Nanobody variants against a bacterial DUF1934 domain-containing protein

A loop methionine marks one side of the site on this bacterial DUF1934 domain-containing protein, where the nanobody also meets strand leucines and a short helix. All structures and binding changes come from computation on predicted interfaces, not from measurement.

Target sequence: MKEDYLITIHGTMEQDGESDSVKLMTRGSFVKRNGSFFISYKETEATGYAGCVTTVKVEDSHKVSMLRFGPAPSQLVIEKGRRHVCHYETGHGSLSLGVAADEIHSRLSDEGGTVRFSYLLDMETAAVSRNIVKITVKPAN

Starting nanobody: QLQLVESGGGLVQAGGSMRLSCAASRNIRYSMVHWHRQAPGKQRELVAKILIGRTDYADSVKGRFTISRDNTKNTVYLQMNSLKVEDTAVYYCAAFDGLRGYFYWGQGTQVTVSS

This is the structural model for those sequences.
Amino acid sequence: MKEDYLITIHGTMEQDGESDSVKLMTRGSFVKRNGSFFISYKETEATGYAGCVTTVKVEDSHKVSMLRFGPAPSQLVIEKGRRHVCHYETGHGSLSLGVAADEIHSRLSDEGGTVRFSYLLDMETAAVSRNIVKITVKPAN
Amino acid sequence: QLQLVESGGGLVQAGGSMRLSCAASRNIRYSMVHWHRQAPGKQRELVAKILIGRTDYADSVKGRFTISRDNTKNTVYLQMNSLKVEDTAVYYCAAFDGLRGYFYWGQGTQVTVSS
Repeated sequence: MKEDYLITIHGTMEQDGESDSVKLMTRGSFVKRNGSFFISYKETEATGYAGCVTTVKVEDSHKVSMLRFGPAPSQLVIEKGRRHVCHYETGHGSLSLGVAADEIHSRLSDEGGTVRFSYLLDMETAAVSRNIVKITVKPAN
Repeated sequence: QLQLVESGGGLVQAGGSMRLSCAASRNIRYSMVHWHRQAPGKQRELVAKILIGRTDYADSVKGRFTISRDNTKNTVYLQMNSLKVEDTAVYYCAAFDGLRGYFYWGQGTQVTVSS
């Protein structure tokens, strides 16, 4: 994988006027294929997922999928108008999460750009948190 | 990397009570946190989960177990009452970080319920 791009991910979780944020900066790849954009980067020891590759697939301003490949695979699917149940394998059990898109705004082009999306996360109950993610992609010098 | 450390396990008589703790190395206020257990020769099963004050329980522990959170200590608890021999297992704490899709497990704590 060629790491020709600087990828910045800002994530914010909000509830009842309180929030917490995380920032990740890494180098990775950025490609357009079959009308979709793919932002890929290697996970590190700092995240606990060394050996995995994370790919963010962006389908216009309609659907964003966060896919992890390698020894700990997973997927998180965020789609306008459709709630997804995302499954995480944990060896001898699984975790199910409900995910529904709030907003998706993509301003990606062949040169890079920004995608911002927010989603609601639940445990198949009424428990909900709002998660806001902004990914910025630009050529690395 | 998020670190989770379970404690509070041990030996208890049937009908007794025990409280498990899951201490996190950093803020887990907005993480989905849950307890699993694994009895000898069995698959790991979900026991209880908590997301932002909302809780859910496996049918086998409803009314007996309570999950709760103390955000000032980055700690989640599992209060276990009316314990049965079939509750004997290693209990694992786990957390899900929804911002980047990360999932973390603790190392487990043994609970043994004697008749």

Numbering is sequential along each chain. Each candidate is built on and compared with the parent sequence, the best design so far, which changes only where stated.

F103Q is predicted to render the binder less potent. In CDR3, Phe103 rests against target Tyr88 and Leu95, and its backbone hydrogen-bonds to target Tyr49. Glutamine yields no reliable pose, probably because an amide suits this greasy patch poorly.

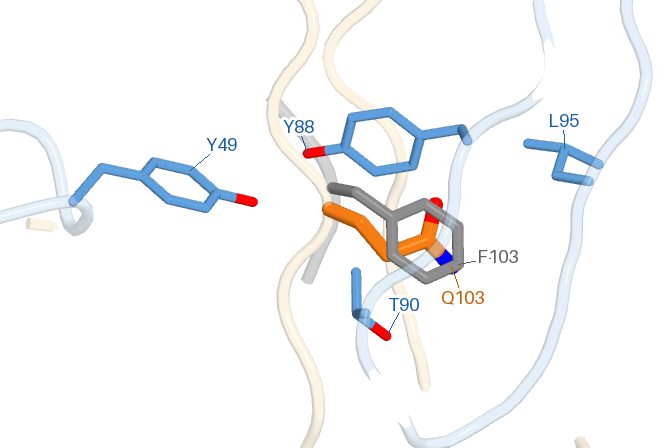
F103Q is shown near target Tyr88 and Leu95, with the old side chain gray, the new orange and target residues blue. These views use one predicted model apiece and draw its polar contacts as dashes; only those that persist from model to model count as bonds in the text.

F103E is modelled as a strongly affinity-reducing change. The binder cannot be placed with confidence, and burying a charge beside target Leu95 likely costs more than burying an amide.

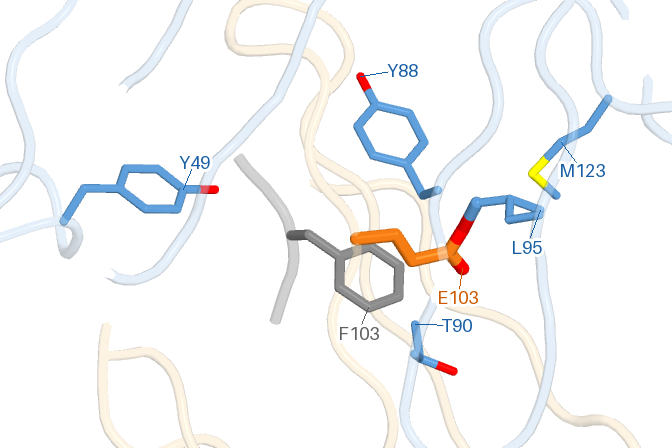
F103E appears with target Tyr88, Leu95 and Met123.

With F103L, predicted target engagement is comparable to the parent sequence. Leucine loses target Tyr88 but keeps Leu95 and the Tyr49 bond, suggesting that hydrophobicity matters more here than a ring.

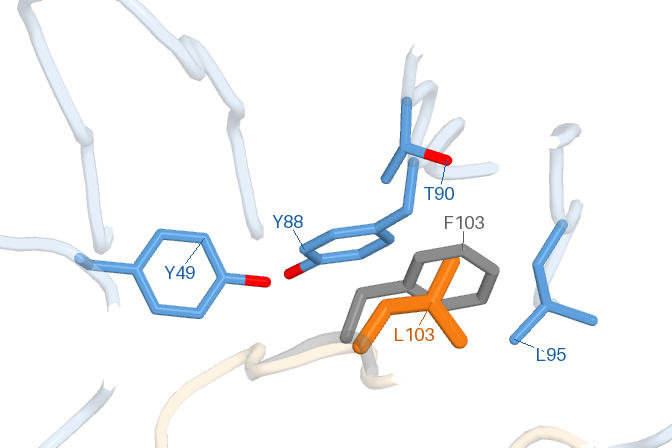
F103L is drawn with target Tyr49, Tyr88 and Leu95.

The Y104N candidate is expected to lose affinity. Tyr104 of CDR3 hydrogen-bonds to the backbone of target Thr47. Asparagine may be too short to reach, although no dependable pose confirms this.

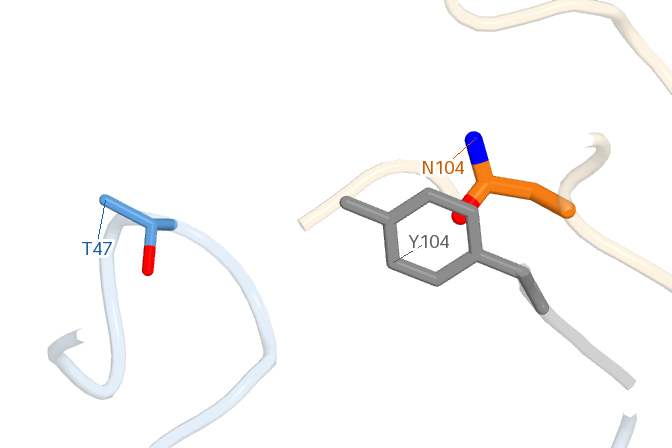
Y104N is shown beside target Thr47.

The M32L candidate is predicted to bind about as strongly as the parent sequence. This CDR1 position keeps target Met123 and loses Leu97 as the pose shifts, so a similarly sized hydrophobic residue seems adequate.

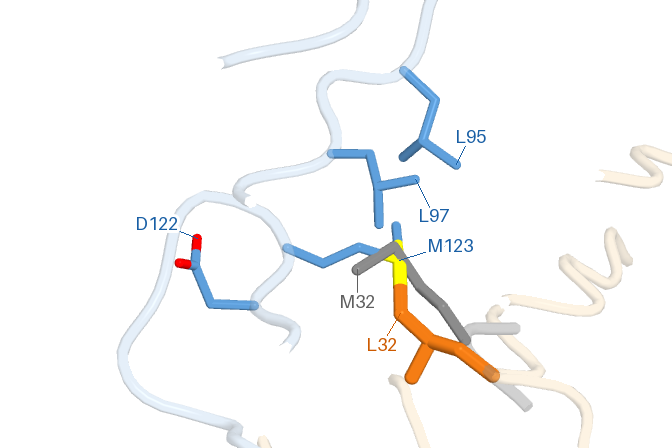
M32L appears with target Leu97 and Met123.

Given Y30N, H34G and L51K, computed binding drops sharply. In the parent sequence, Tyr30 of CDR1 covers target Met13 and Gln15, binder His34 meets target Leu95, and Leu51 of CDR2 contacts target Leu121 and Met123. No trustworthy pose remains. Lost packing is a plausible cause, but no single swap can be blamed.

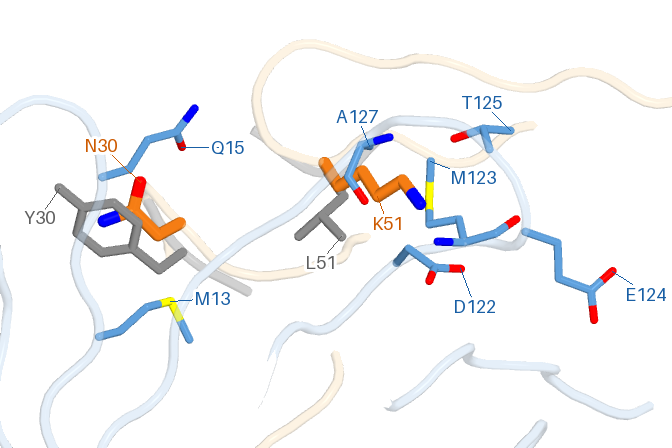
Y30N and L51K are laid onto the earlier pose near target Met13, Gln15 and Met123.

Together, N27R, T55Y and F96M lower predicted potency and leave the pose uncertain. Binder Asn27 and Thr55 only graze the target, whereas Phe96 of CDR3 sits among target Tyr88, Leu97 and Leu121. Losing that ring may matter most, though it is not tested alone.

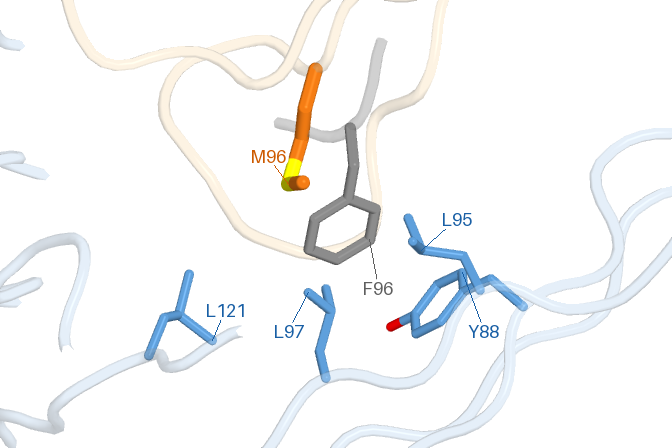
F96M is drawn with target Tyr88, Leu97 and Leu121.

The combination N27K, I52G and G98Q is modelled as affinity-enhancing and becomes the parent sequence. Lys27 of CDR1 forms a salt bridge with target Asp20. Gln98 of CDR3 keeps its backbone bond to target Tyr119 and adds packing against Met13, Leu121 and Asn131. These gains may jointly outweigh the contact that CDR2 position 52 gives up with target Gln15, Val128 and Ser129.

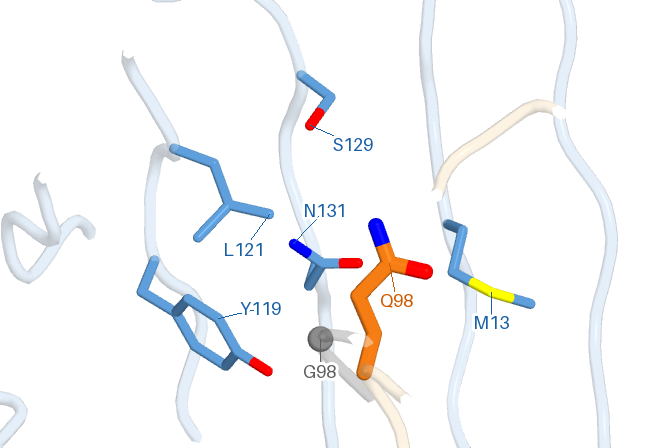
G98Q is shown with target Met13, Tyr119, Leu121 and Asn131.

D56F leaves predicted engagement about unchanged. Asp56 of CDR2 only brushes target Met123, while phenylalanine lies against target Glu124, a charged partner that probably offers a ring little.

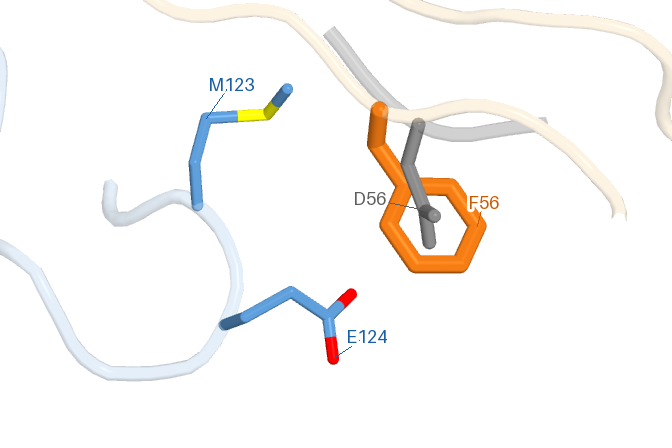
D56F appears beside target Met123 and Glu124.

The candidate with M32W, R100N and Y104W is expected to lose much affinity. The bulky Trp32 reaches target Gln15, Leu121 and Val128, binder Trp104 adds target Gly48, and the pose shifts. Binder position 100 loses its salt bridge to target Glu43. Either crowding or the lost charge pair could outweigh the new packing.

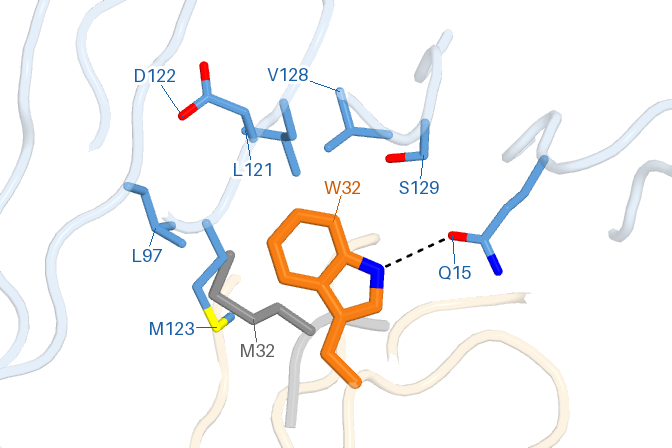
M32W is drawn with target Gln15, Leu97, Leu121 and Met123.

With Y30N alone, the nanobody is predicted to bind less strongly. Tyr30 lies across target Met13 to Gln15 and Glu18 to Asp20, hydrogen-bonding to the Ser19 backbone. In a shifted pose, asparagine retains only Met13 and Asp20, apparently too small to span this surface.

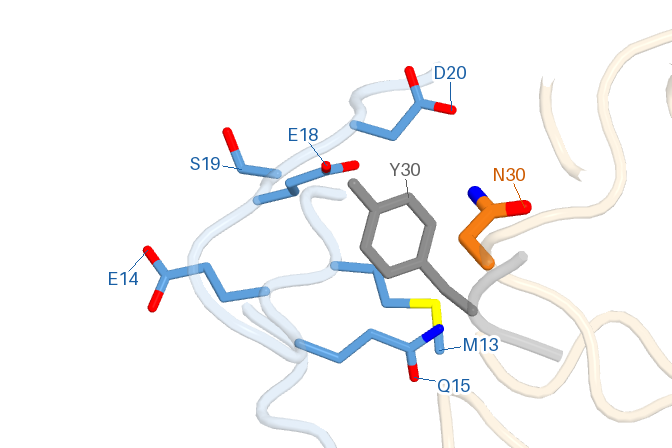
Y30N is shown with target Met13, Gln15, Ser19 and Asp20.

Given I50M, Q98M and Y102Q, computed binding stays roughly level. Binder position 50 remains peripheral, and Met98 contacts target Leu97 and Leu121 but lacks the Tyr119 bond. Binder position 102 trades target Thr54, Arg68, Ser74 and Tyr88 for packing and a backbone bond with Tyr49. Gains and losses may cancel as the pose moves.

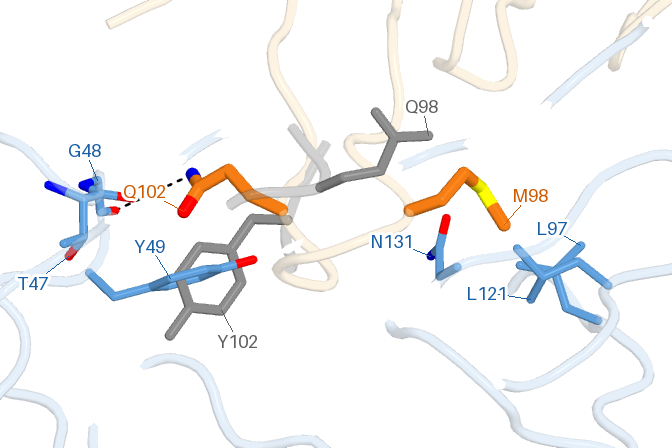
Y102Q and Q98M appear near target Tyr49, Leu97 and Leu121, with the old binder laid onto the new pose.

I50Q is predicted to make the binder more potent and is carried forward. Ile50 of CDR2 scarcely reaches target Met123, and glutamine has no persistent target contact, so local contacts do not explain the gain. It may arise from a shift in pose that brings binder Met32 and Phe96 onto target Leu95.

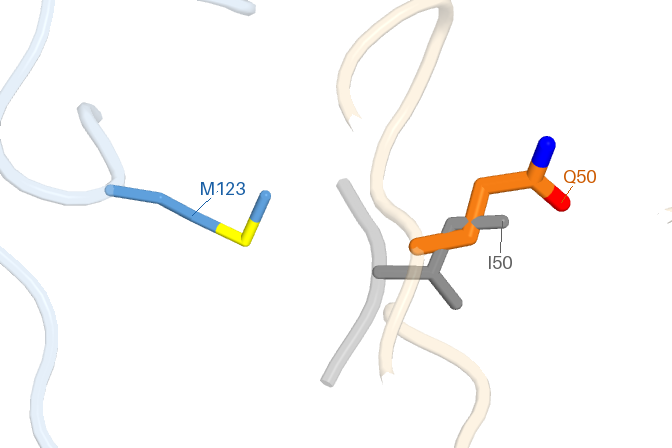
I50Q is drawn with target Met123.

H34P is modelled as an affinity-reducing swap. Proline still touches target Leu95, but binder Phe96 loses that contact, and binder Gln98 loses its hydrogen bond to target Asn131. Proline's constrained backbone may disturb the surrounding structure.

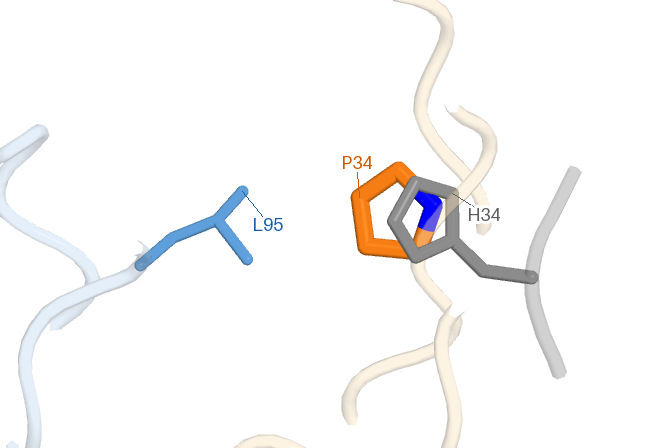
H34P is shown beside target Leu95.

With L99Y, predicted engagement is greatly reduced. Leu99 of CDR3 fits against target Gly11, Met13 and Asn131, whereas tyrosine meets Val22 instead. The space above the glycine seems to accommodate leucine but not a larger, hydroxyl-tipped ring.

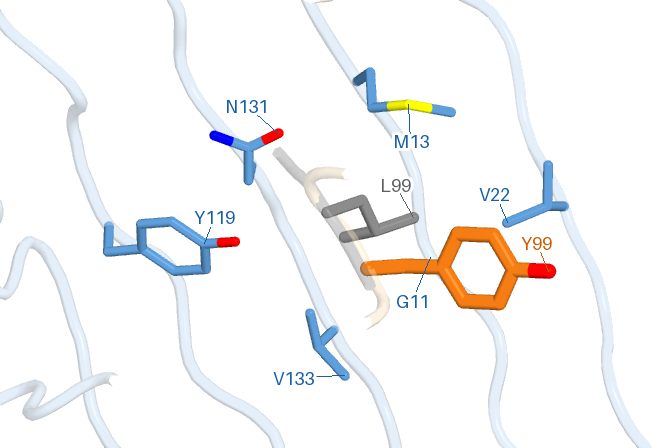
L99Y appears with target Gly11, Met13, Val22 and Asn131.

The candidate with M32S, Y102T and F103D is expected to bind far more weakly and has no reliable pose. In the parent sequence, Met32 and Phe103 both cover target Leu95, while binder Tyr102 hydrogen-bonds to target Glu43 and leans on Thr47 and Tyr49. Small polar replacements likely strip away this packing. The aspartate echoes F103E, although its share is not isolated.

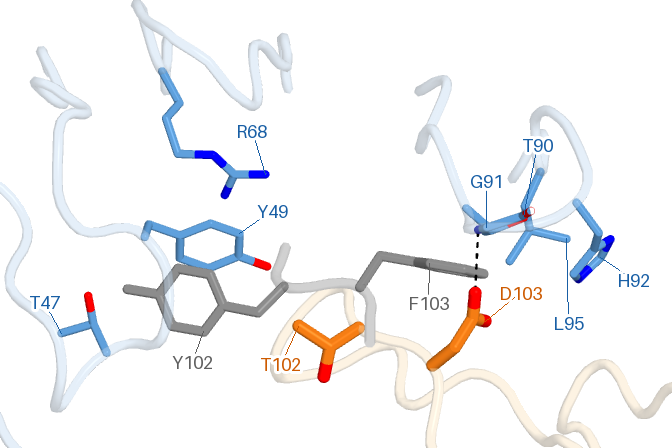
Y102T and F103D are drawn with target Thr47, Tyr49, Thr90 and Leu95.

Carrying R29E, Y30N and F103L, the nanobody is predicted to bind much less strongly. CDR1 position 29 loses its backbone bond to target Gln15, binder Asn30 covers less surface, and binder Leu103 loses target Leu95. Y30N, unfavorable alone, probably contributes, and the new glutamate may be repelled by target Glu18 and Asp20.

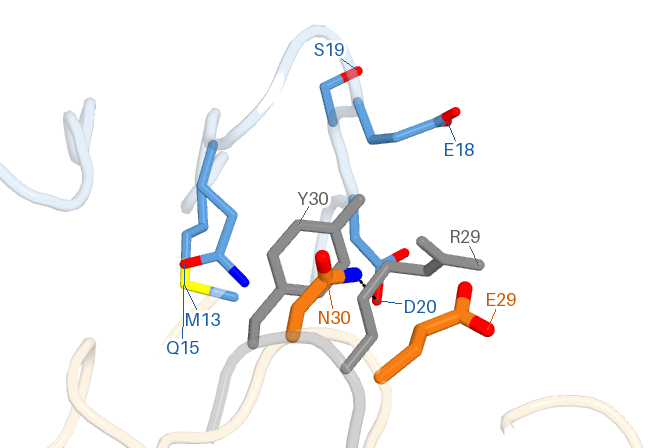
Y30N and R29E are shown with target Gln15, Glu18 and Asp20.

Given L51F, computed binding rises, and the swap is kept. Leu51 of CDR2 contacts target Met123 and Val128. Phenylalanine retains both and extends to target Leu97 and Leu121, plausibly filling the hydrophobic patch more completely.

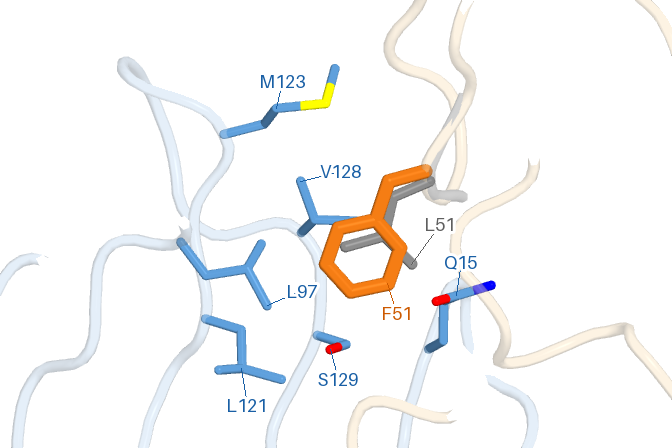
L51F appears with target Leu97, Leu121, Met123 and Val128.

The best design carries N27K, I50Q, L51F, I52G and G98Q. It has a confidently modelled interface and is predicted to bind far better than the starting nanobody.

Final sequence: QLQLVESGGGLVQAGGSMRLSCAASRKIRYSMVHWHRQAPGKQRELVAKQFGGRTDYADSVKGRFTISRDNTKNTVYLQMNSLKVEDTAVYYCAAFDQLRGYFYWGQGTQVTVSS

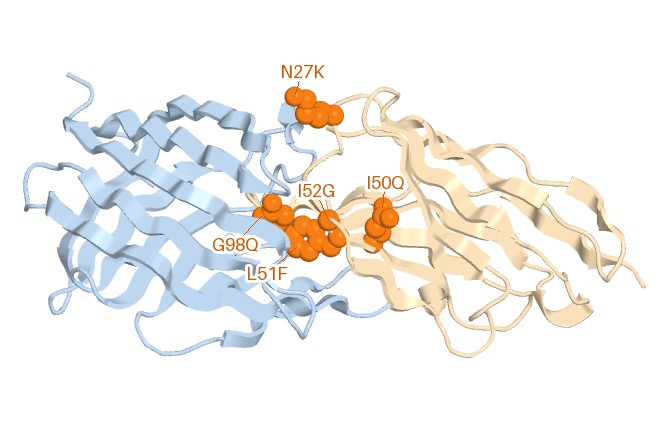
The whole final complex shows the target in pale blue and the binder in pale orange, with side chains that differ from the start as orange spheres.

The predictions favor hydrophobic cover over target Leu95, Leu97, Leu121 and Met123. The binder supplies it with phenylalanine at 51 and 96, a medium-sized nonpolar residue at 32, and phenylalanine at 103, where leucine is tolerated as a single swap. Around this core, they favor binder Tyr30 across target Met13 and Ser19, binder Leu99 over target Gly11, and binder Tyr104 beside target Thr47. Binder Gln50 appears to help indirectly, while Lys27, Gly52 and Gln98 are supported only as a group. The binder swaps to avoid are polar or especially acidic residues at 103, asparagine at 30 or 104, proline at 34 and tyrosine at 99.